Minibinder mutants against an Acinetobacter DUF1311 domain-containing protein

The target was a DUF1311 domain-containing protein from Acinetobacter, with the sequence: MKLKAIFTTLLALTAMNTWALDLDNLTLDDCKDNADILGYMMTIKSQCNLDEESANSEIAEAIFQMSKQCIAQYGETTMGNATRVGIFSTKSELEETGRNATCLRALTDYPELFD

The starting binder was: NDDDEEDEEEAVEKLYELAKEFMDDDVPSEVKRELLAEILDIIFENDVDGSVVFRVLLIVARN

A model of the two together, with the target as the first chain:
């Protein structure tokens, strides 16, 4: 799973390193990883008691910008199917390890998404 | 056949209604979490076209 790699790319989009990224030439794998993290992030936010008004709007905007290019290259249906994979894999983690463990891991692994 | 199409159309309408509620500036965060959970349940339980899934969740992520 490449969630940590795509997460680093998303952070770069929110920071001063946007020149290192070529959004016009995203690979299908980059786009599927972006869509996957969208599904993961939404499922975690739905199940975990996170702080109100968390300051993750920069990551959401980065996901949106990458998504616009990904739709142009690969189509919305392909991106939505990848997002569904992210939703389902997160729901499987919830079933296997329970909500508390899943929420703690999310906060531990991805503090920039969820704090 | 027609039942499957009506079920998908009904799910799509509900998803956009929930997304519209999510965009309201006055919605408390606990209500937003409940709305998101319902959106994801509909997506999980129905064979909604991937394009609708992606559009709806991008709206939610930006709000």
């Amino acid at each position: 799973m490449k969630l940590k790699a795509i997460f680093t790319t998303l952070l770069a989009l929110t920071a001063m390193n946007t020149w290192a990224l070529d959004l016009d030439n995203l690979t299908l794998d980059d786009c599927k990883d972006n869509a996957d993290i969208l599904g993961y992030m939404m499922t975690i936010k739905s199940q975990c008691n996170l702080d109100e008004e968390s300051a993750n709007s920069e990551i959401a905007e980065a996901i949106f910008q990458m998504s616009k290019q990904c739709i142009a290259q690969y189509g919305e249906t392909t991106m939505g199917n990848a997002t569904r994979v992210g939703i389902f894999s997160t729901k499987s983690e919830l079933e296997e390890t329970g909500r508390n463990a899943t929420c703690l891991r999310a906060l531990t692994d991805y503090p920039e998404l969820f704090d | 056949n027609d039942d499957d199409e009506e079920d998908e159309e009904e799910a799509v309408e509900k998803l956009y209604e929930l997304a519209k509620e999510f965009m309201d500036d006055d919605v408390p965060s606990e209500v937003k979490r409940e709305l998101l959970a319902e959106i994801l349940d509909i997506i999980f339980e129905n064979d909604v076209d991937g394009s609708v899934v992606f559009r709806v969740l991008l709206i939610v992520a930006r709000n």

All structures and effects below came from a structure prediction model, not from measurements, and real binding may differ.

The binder mutant p.Asp41Ser + p.Val48Asp changed a helix 2 aspartate that formed a salt bridge with target Lys91, and a loop valine whose backbone hydrogen-bonded to target Arg84. It ranked far worse than the starting design, which remained the reference. The model could not place it reliably. Losing the charge pair may have contributed, but neither mutation was tested alone.

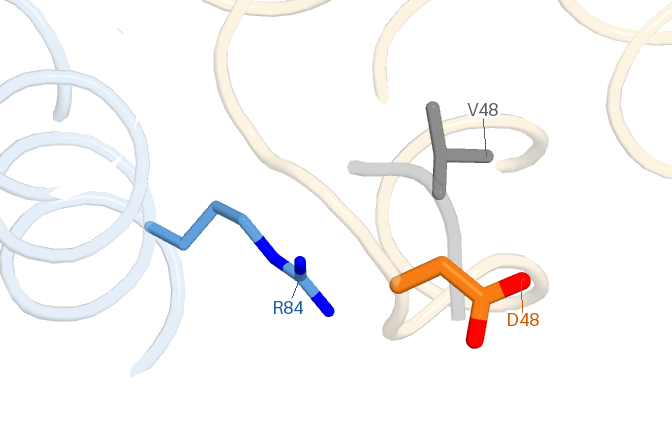
Binder p.Val48Asp near target Arg84, with the old side chain gray, the new one orange and target residues blue. These views use one predicted model apiece and draw its polar contacts as dashes; the description keeps to bonds found in a majority of the models.

In p.Val48Trp + p.Ala61Met, the same valine was replaced along with a helix 3 alanine that lay against target Met42. The pair was computed to be strongly unfavorable. No dependable complex emerged to show whether either larger side chain was at fault.

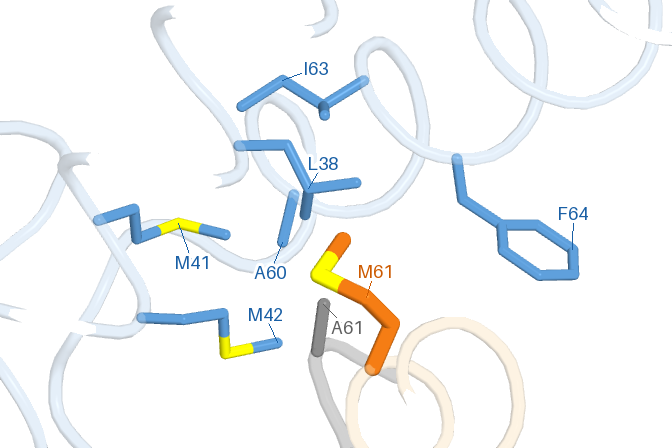
Binder p.Ala61Met with target Leu38, Met42 and Phe64.

The mutant p.Arg33Gln + p.Val60Gly altered Arg33 in helix 2, which touched target Ser46 and hydrogen-bonded to Asn49, and Val60 in helix 3, which contacted target Met42. It ranked worse. Gln33 bonded instead to the target backbone at Lys45, Ser46 and Cys48, while Gly60 hardly reached Met42. Glycine may have cost both packing and helix stability.

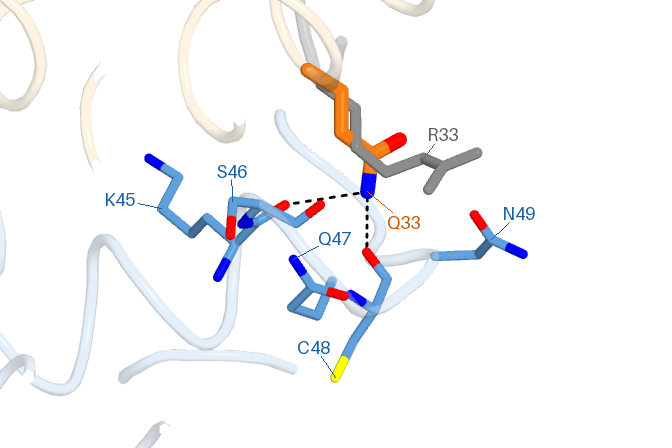
Binder p.Arg33Gln with target Lys45, Ser46, Cys48 and Asn49.

Two helix 2 leucines changed in p.Leu36Tyr + p.Leu40Ile. Leu36 had rested on target Met42, Lys45 and Ser46, and Leu40 on target Met42, Thr43 and Ile87. By the model, this mutant was less likely to bind. Those contacts survived and Tyr36 added a hydrogen bond to target Glu52, but binder Arg33 lost its partners, suggesting that the new shapes disturbed the helix's fit.

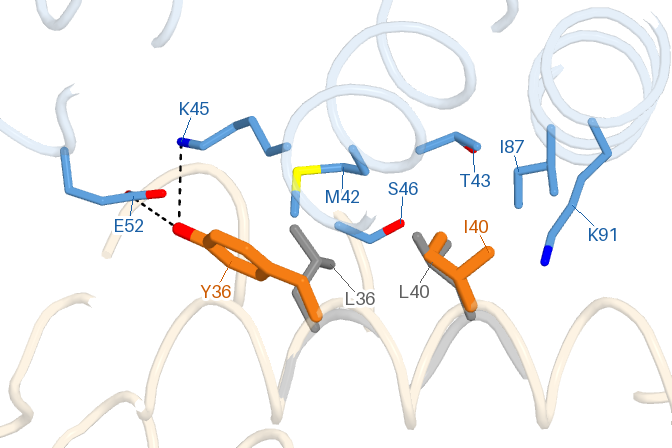
Binder p.Leu36Tyr + p.Leu40Ile with target Met42, Lys45, Glu52 and Ile87.

In helix 3, p.Phe54Tyr + p.Leu57Phe replaced Phe54, nestled among target Ala35, Leu38, Ser67, Ile71, Met79 and Gly80, and Leu57, which met target Leu38 and Met42. The ranking was far worse. Tyr54 hydrogen-bonded to target Ser67 but left Ala35, Leu38 and Gly80. Phe57 added target Thr83 and Ile87, while binder Leu58 lost its packing. This largely nonpolar pocket probably accommodated the added hydroxyl and bulk poorly.

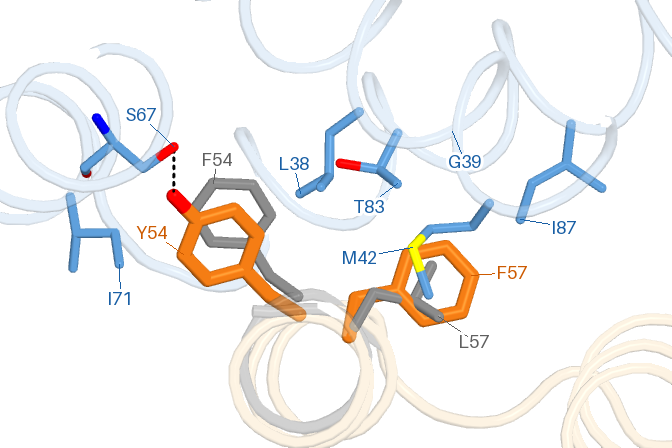
Binder p.Phe54Tyr + p.Leu57Phe with target Leu38, Met42, Ser67 and Ile71.

The mutant p.Ala37Thr + p.Leu58Ser involved Ala37 in helix 2, which grazed target Ser46, and Leu58 in helix 3, which contacted target Leu38 and Ser67. It was computed to be unfavorable. Thr37 stayed marginal, and Ser58 packed only against target Phe64. A small polar residue probably covered this hydrophobic surface less well.

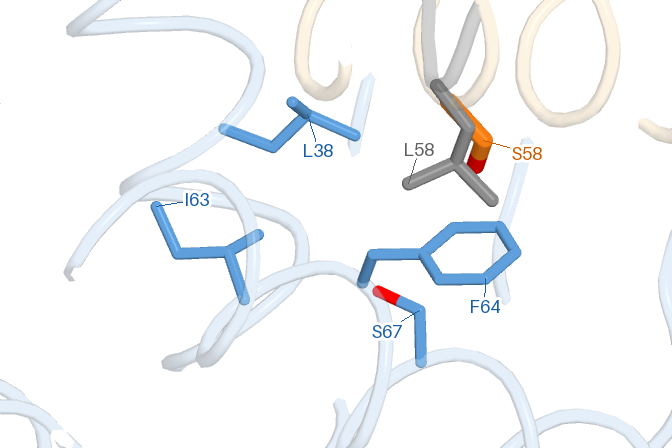
Binder p.Leu58Ser with target Leu38, Phe64 and Ser67.

With p.Ser29Asn + p.Arg62Leu, the changes fell on Ser29 in helix 2, just within reach of target Glu52, and Arg62 in helix 3, which paired with target Glu61 and leaned on Phe64. The mutant ranked about level with the reference, which was retained. Asn29 remained peripheral and Leu62 kept the Phe64 contact, so the salt bridge appeared dispensable.

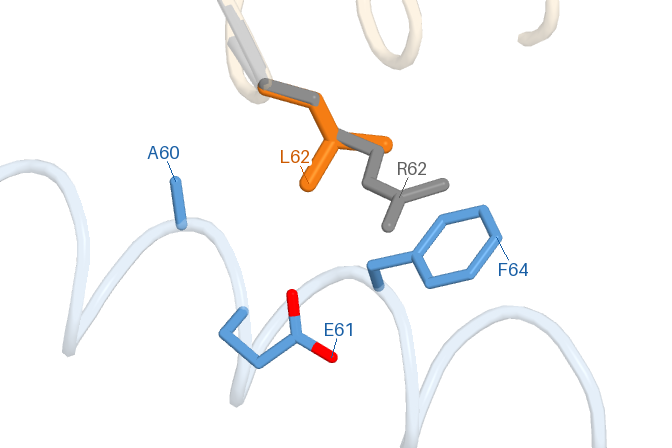
Binder p.Arg62Leu with target Glu61 and Phe64.

Also in helix 3, p.Val53Leu + p.Arg55Asp replaced a valine that skimmed target Gly80, Thr83 and Arg84, and an arginine salt-bridged to target Glu76. The computed effect was neutral, and the reference stayed. Leu53 packed against the residues valine had skimmed, whereas Asp55 had no lasting partner and binder Asp49 came near the like-charged Glu76. Gains and losses may have canceled.

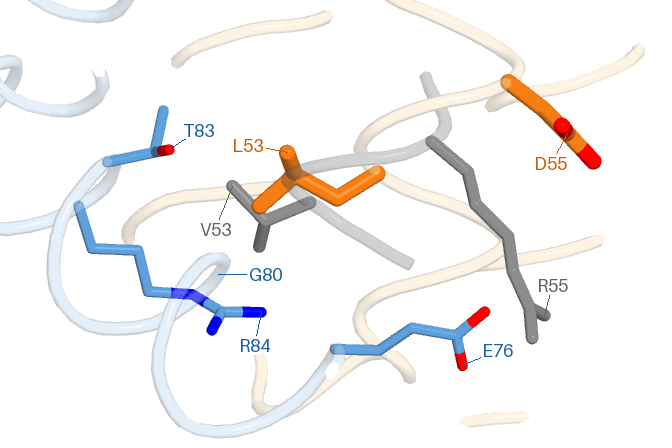
Binder p.Val53Leu + p.Arg55Asp with target Glu76, Gly80, Thr83 and Arg84.

The mutant p.Ser51Leu + p.Leu57Arg altered Ser51, which touched target Glu76 from helix 3, and Leu57, the partner of target Leu38 and Met42. It was much less likely to bind, by the model, which found no convincing placement. Burying a charge between those hydrophobic residues was a plausible cause.

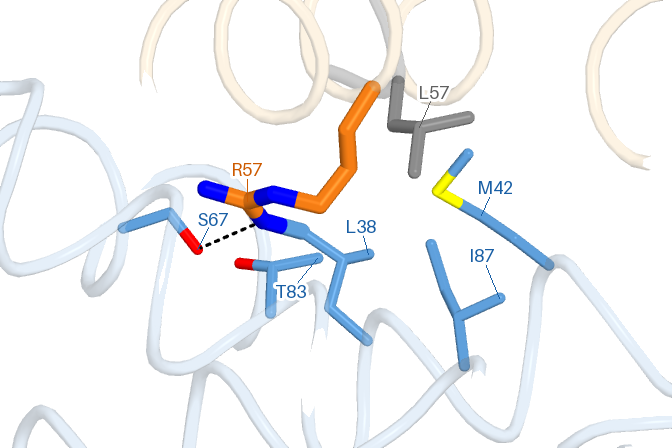
Binder p.Leu57Arg with target Leu38, Met42 and Ile87.

In p.Leu36Met + p.Asn46Trp, the leucine over target Met42, Lys45 and Ser46 changed together with a loop asparagine that brushed target Arg84. This ranked far worse. Met36 kept the leucine's partners, but Trp46 found none, and binder Leu40, Phe54 and Leu57 each lost some packing. Either mutation could have shifted the binder off its hydrophobic seat.

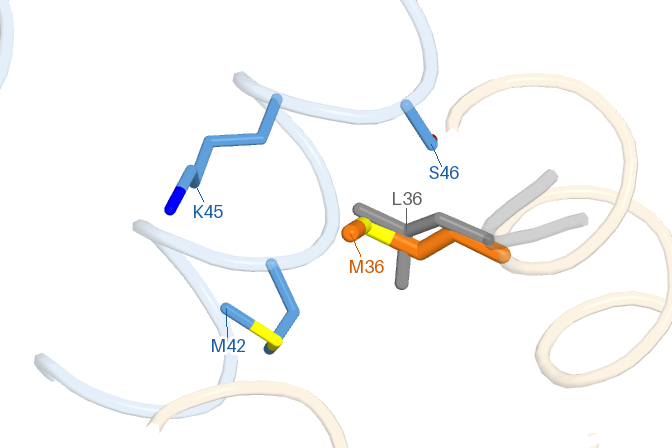
Binder p.Leu36Met with target Met42, Lys45 and Ser46.

The same leucine mutation appeared in p.Leu36Met + p.Asp49Gln, where the loop aspartate had only lightly touched target Thr77 and Arg84. The combination was computed to be highly unfavorable, and its position on the target was uncertain. The shared, more flexible Met36 was a suspect, although it was never isolated.

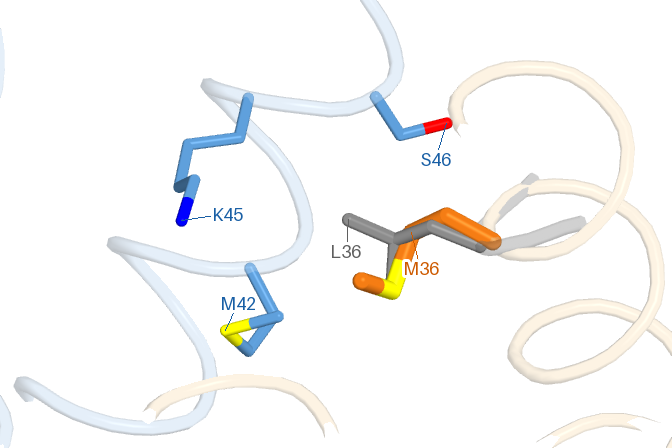
Binder p.Leu36Met beside target Met42, Lys45 and Ser46.

The mutant p.Arg33Asn + p.Leu36Val shortened the helix 2 side chains that spanned target Met42, Lys45, Ser46 and Asn49. It ranked much worse. Asn33 hydrogen-bonded to target Asn49 but no longer packed against Ser46, and Val36 lost target Lys45. Side-chain reach therefore seemed to matter here.

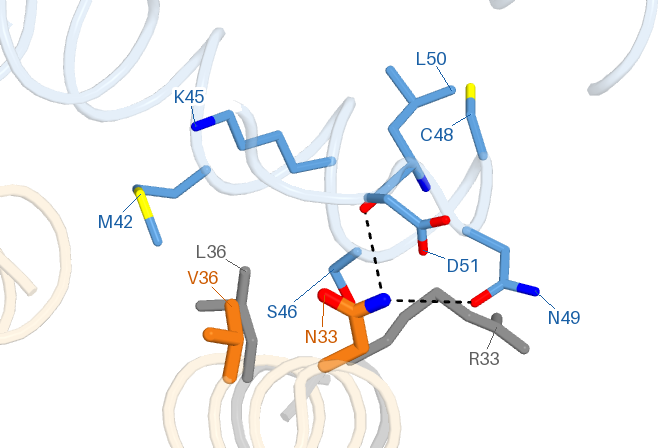
Binder p.Arg33Asn + p.Leu36Val with target Met42, Lys45, Ser46 and Asn49.

Both sites in p.Leu40Gln + p.Ala61Gly had contacted target Met42, with Leu40 also covering target Thr43 and Ile87. The model judged binding far less likely and gave no trustworthy arrangement. A polar amide and a missing methyl group probably left too little nonpolar surface for Met42.

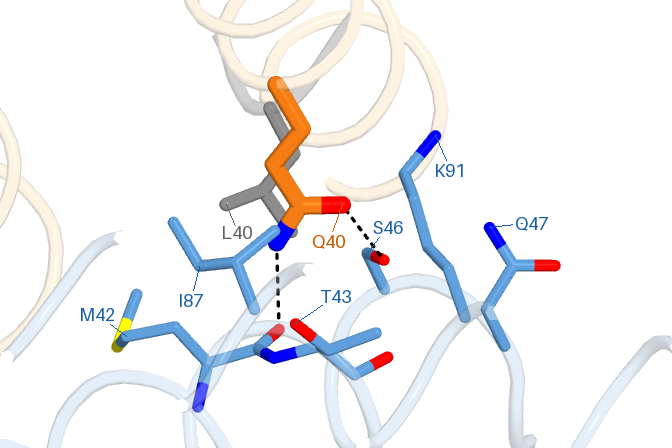
Binder p.Leu40Gln with target Met42, Thr43 and Ile87.

In p.Asp49Leu + p.Gly50Gln, the loop aspartate changed alongside the glycine starting helix 3; both had made only glancing contact around target Thr77 and Arg84. The mutant ranked worse. Leu49 had no steady partner, while Gln50 packed against target Thr77, Gly80, Asn81 and Arg84 and hydrogen-bonded to the arginine. Binder Arg33 lost its bond to target Asn49, but the contacts did not clearly explain the decline.

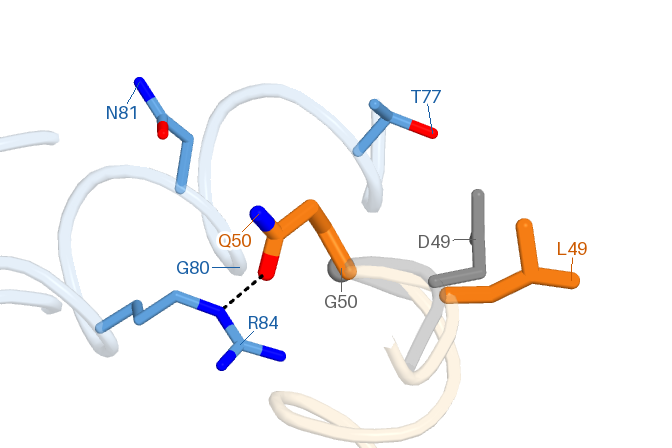
Binder p.Asp49Leu + p.Gly50Gln with target Thr77, Gly80, Asn81 and Arg84.

The mutant p.Ile43Thr + p.Ala61Gly changed Ile43 in helix 2, at the fringe of target Arg84 and Ile87, and the alanine against target Met42. It was computed to be unfavorable. The Thr43 backbone bonded to Arg84, but Gly61 scarcely touched the target, and binder Phe54, Arg55 and Leu58 shed contacts. Glycine may have loosened helix 3.

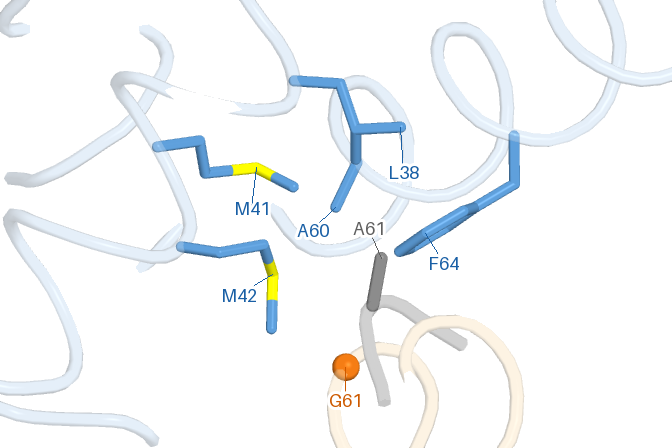
Binder p.Ala61Gly with target Leu38, Met42 and Phe64.

In p.Met23Val + p.Asn46Ser, Met23 in helix 1 had no regular target contact, and loop residue Asn46 had brushed target Arg84. This mutant ranked better and became the reference. Val23 stayed off the interface, and the binder's Ser46 backbone hydrogen-bonded to Arg84, although binder Val60 lost target Met42. A small residue may have helped the loop settle, but an indirect effect of Val23 was also possible.

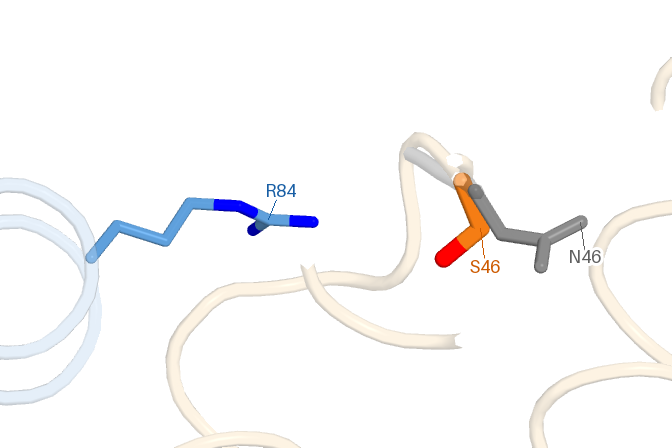
Binder p.Asn46Ser with target Arg84.

On that reference, p.Ala61Leu + p.Arg62Met replaced the alanine facing target Met42 and the arginine engaging target Glu61 and Phe64. By the model it was more likely to bind, and both mutations were kept. Leu61 packed against target Leu38, Met42, Ala60, Ile63 and Phe64, Met62 retained Phe64 without the salt bridge, and binder Val60 regained Met42. Leucine probably filled a hydrophobic hollow, though its effect was not separated from that of Met62.

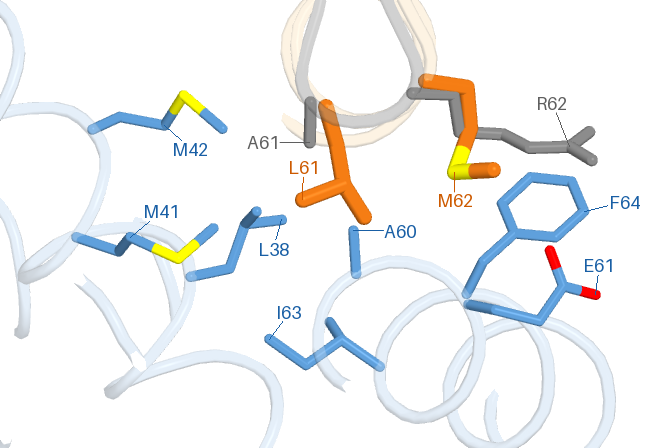
Binder p.Ala61Leu + p.Arg62Met with target Leu38, Met42, Glu61, Ile63 and Phe64.

The best design, p.Met23Val + p.Asn46Ser + p.Ala61Leu + p.Arg62Met, ranked far better than the start and had a confidently predicted interface. Its sequence was: NDDDEEDEEEAVEKLYELAKEFVDDDVPSEVKRELLAEILDIIFESDVDGSVVFRVLLIVLMN

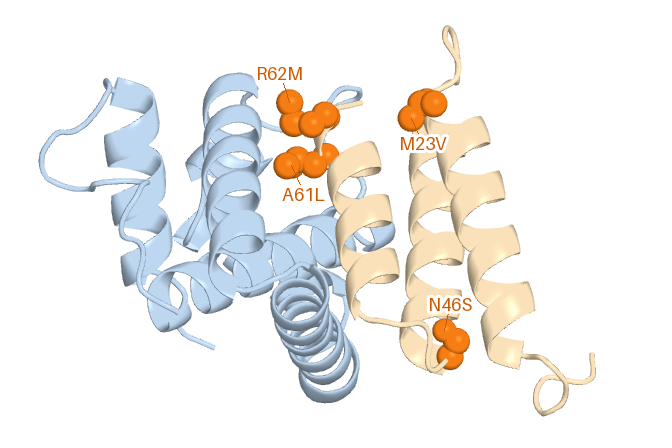
The final complex, with the target pale blue, the binder pale orange and side chains differing from the start as orange spheres.

Overall, the predictions favored close hydrophobic coverage of the target surface around Leu38, Met42, Phe64 and Ile87. On the binder, this meant phenylalanine at 54 and leucines at 36, 40, 57, 58 and 61, supported by Val60 and by Phe44 against target Phe88 and Lys91. Around that core they favored a long side chain at binder position 33 and a small one at 46, with the loop backbone bonding to target Arg84. Binder Asp41 retained its salt bridge to target Lys91, whereas the arginines at 55 and 62 appeared replaceable.

Because mutations came in pairs, individual preferences remained inferences. The predictions argued against polar or charged residues in the core, glycine at binder positions 60 and 61, and reshaping Leu36 or Phe54. Added hydrogen bonds did not rescue mutants that had lost core packing.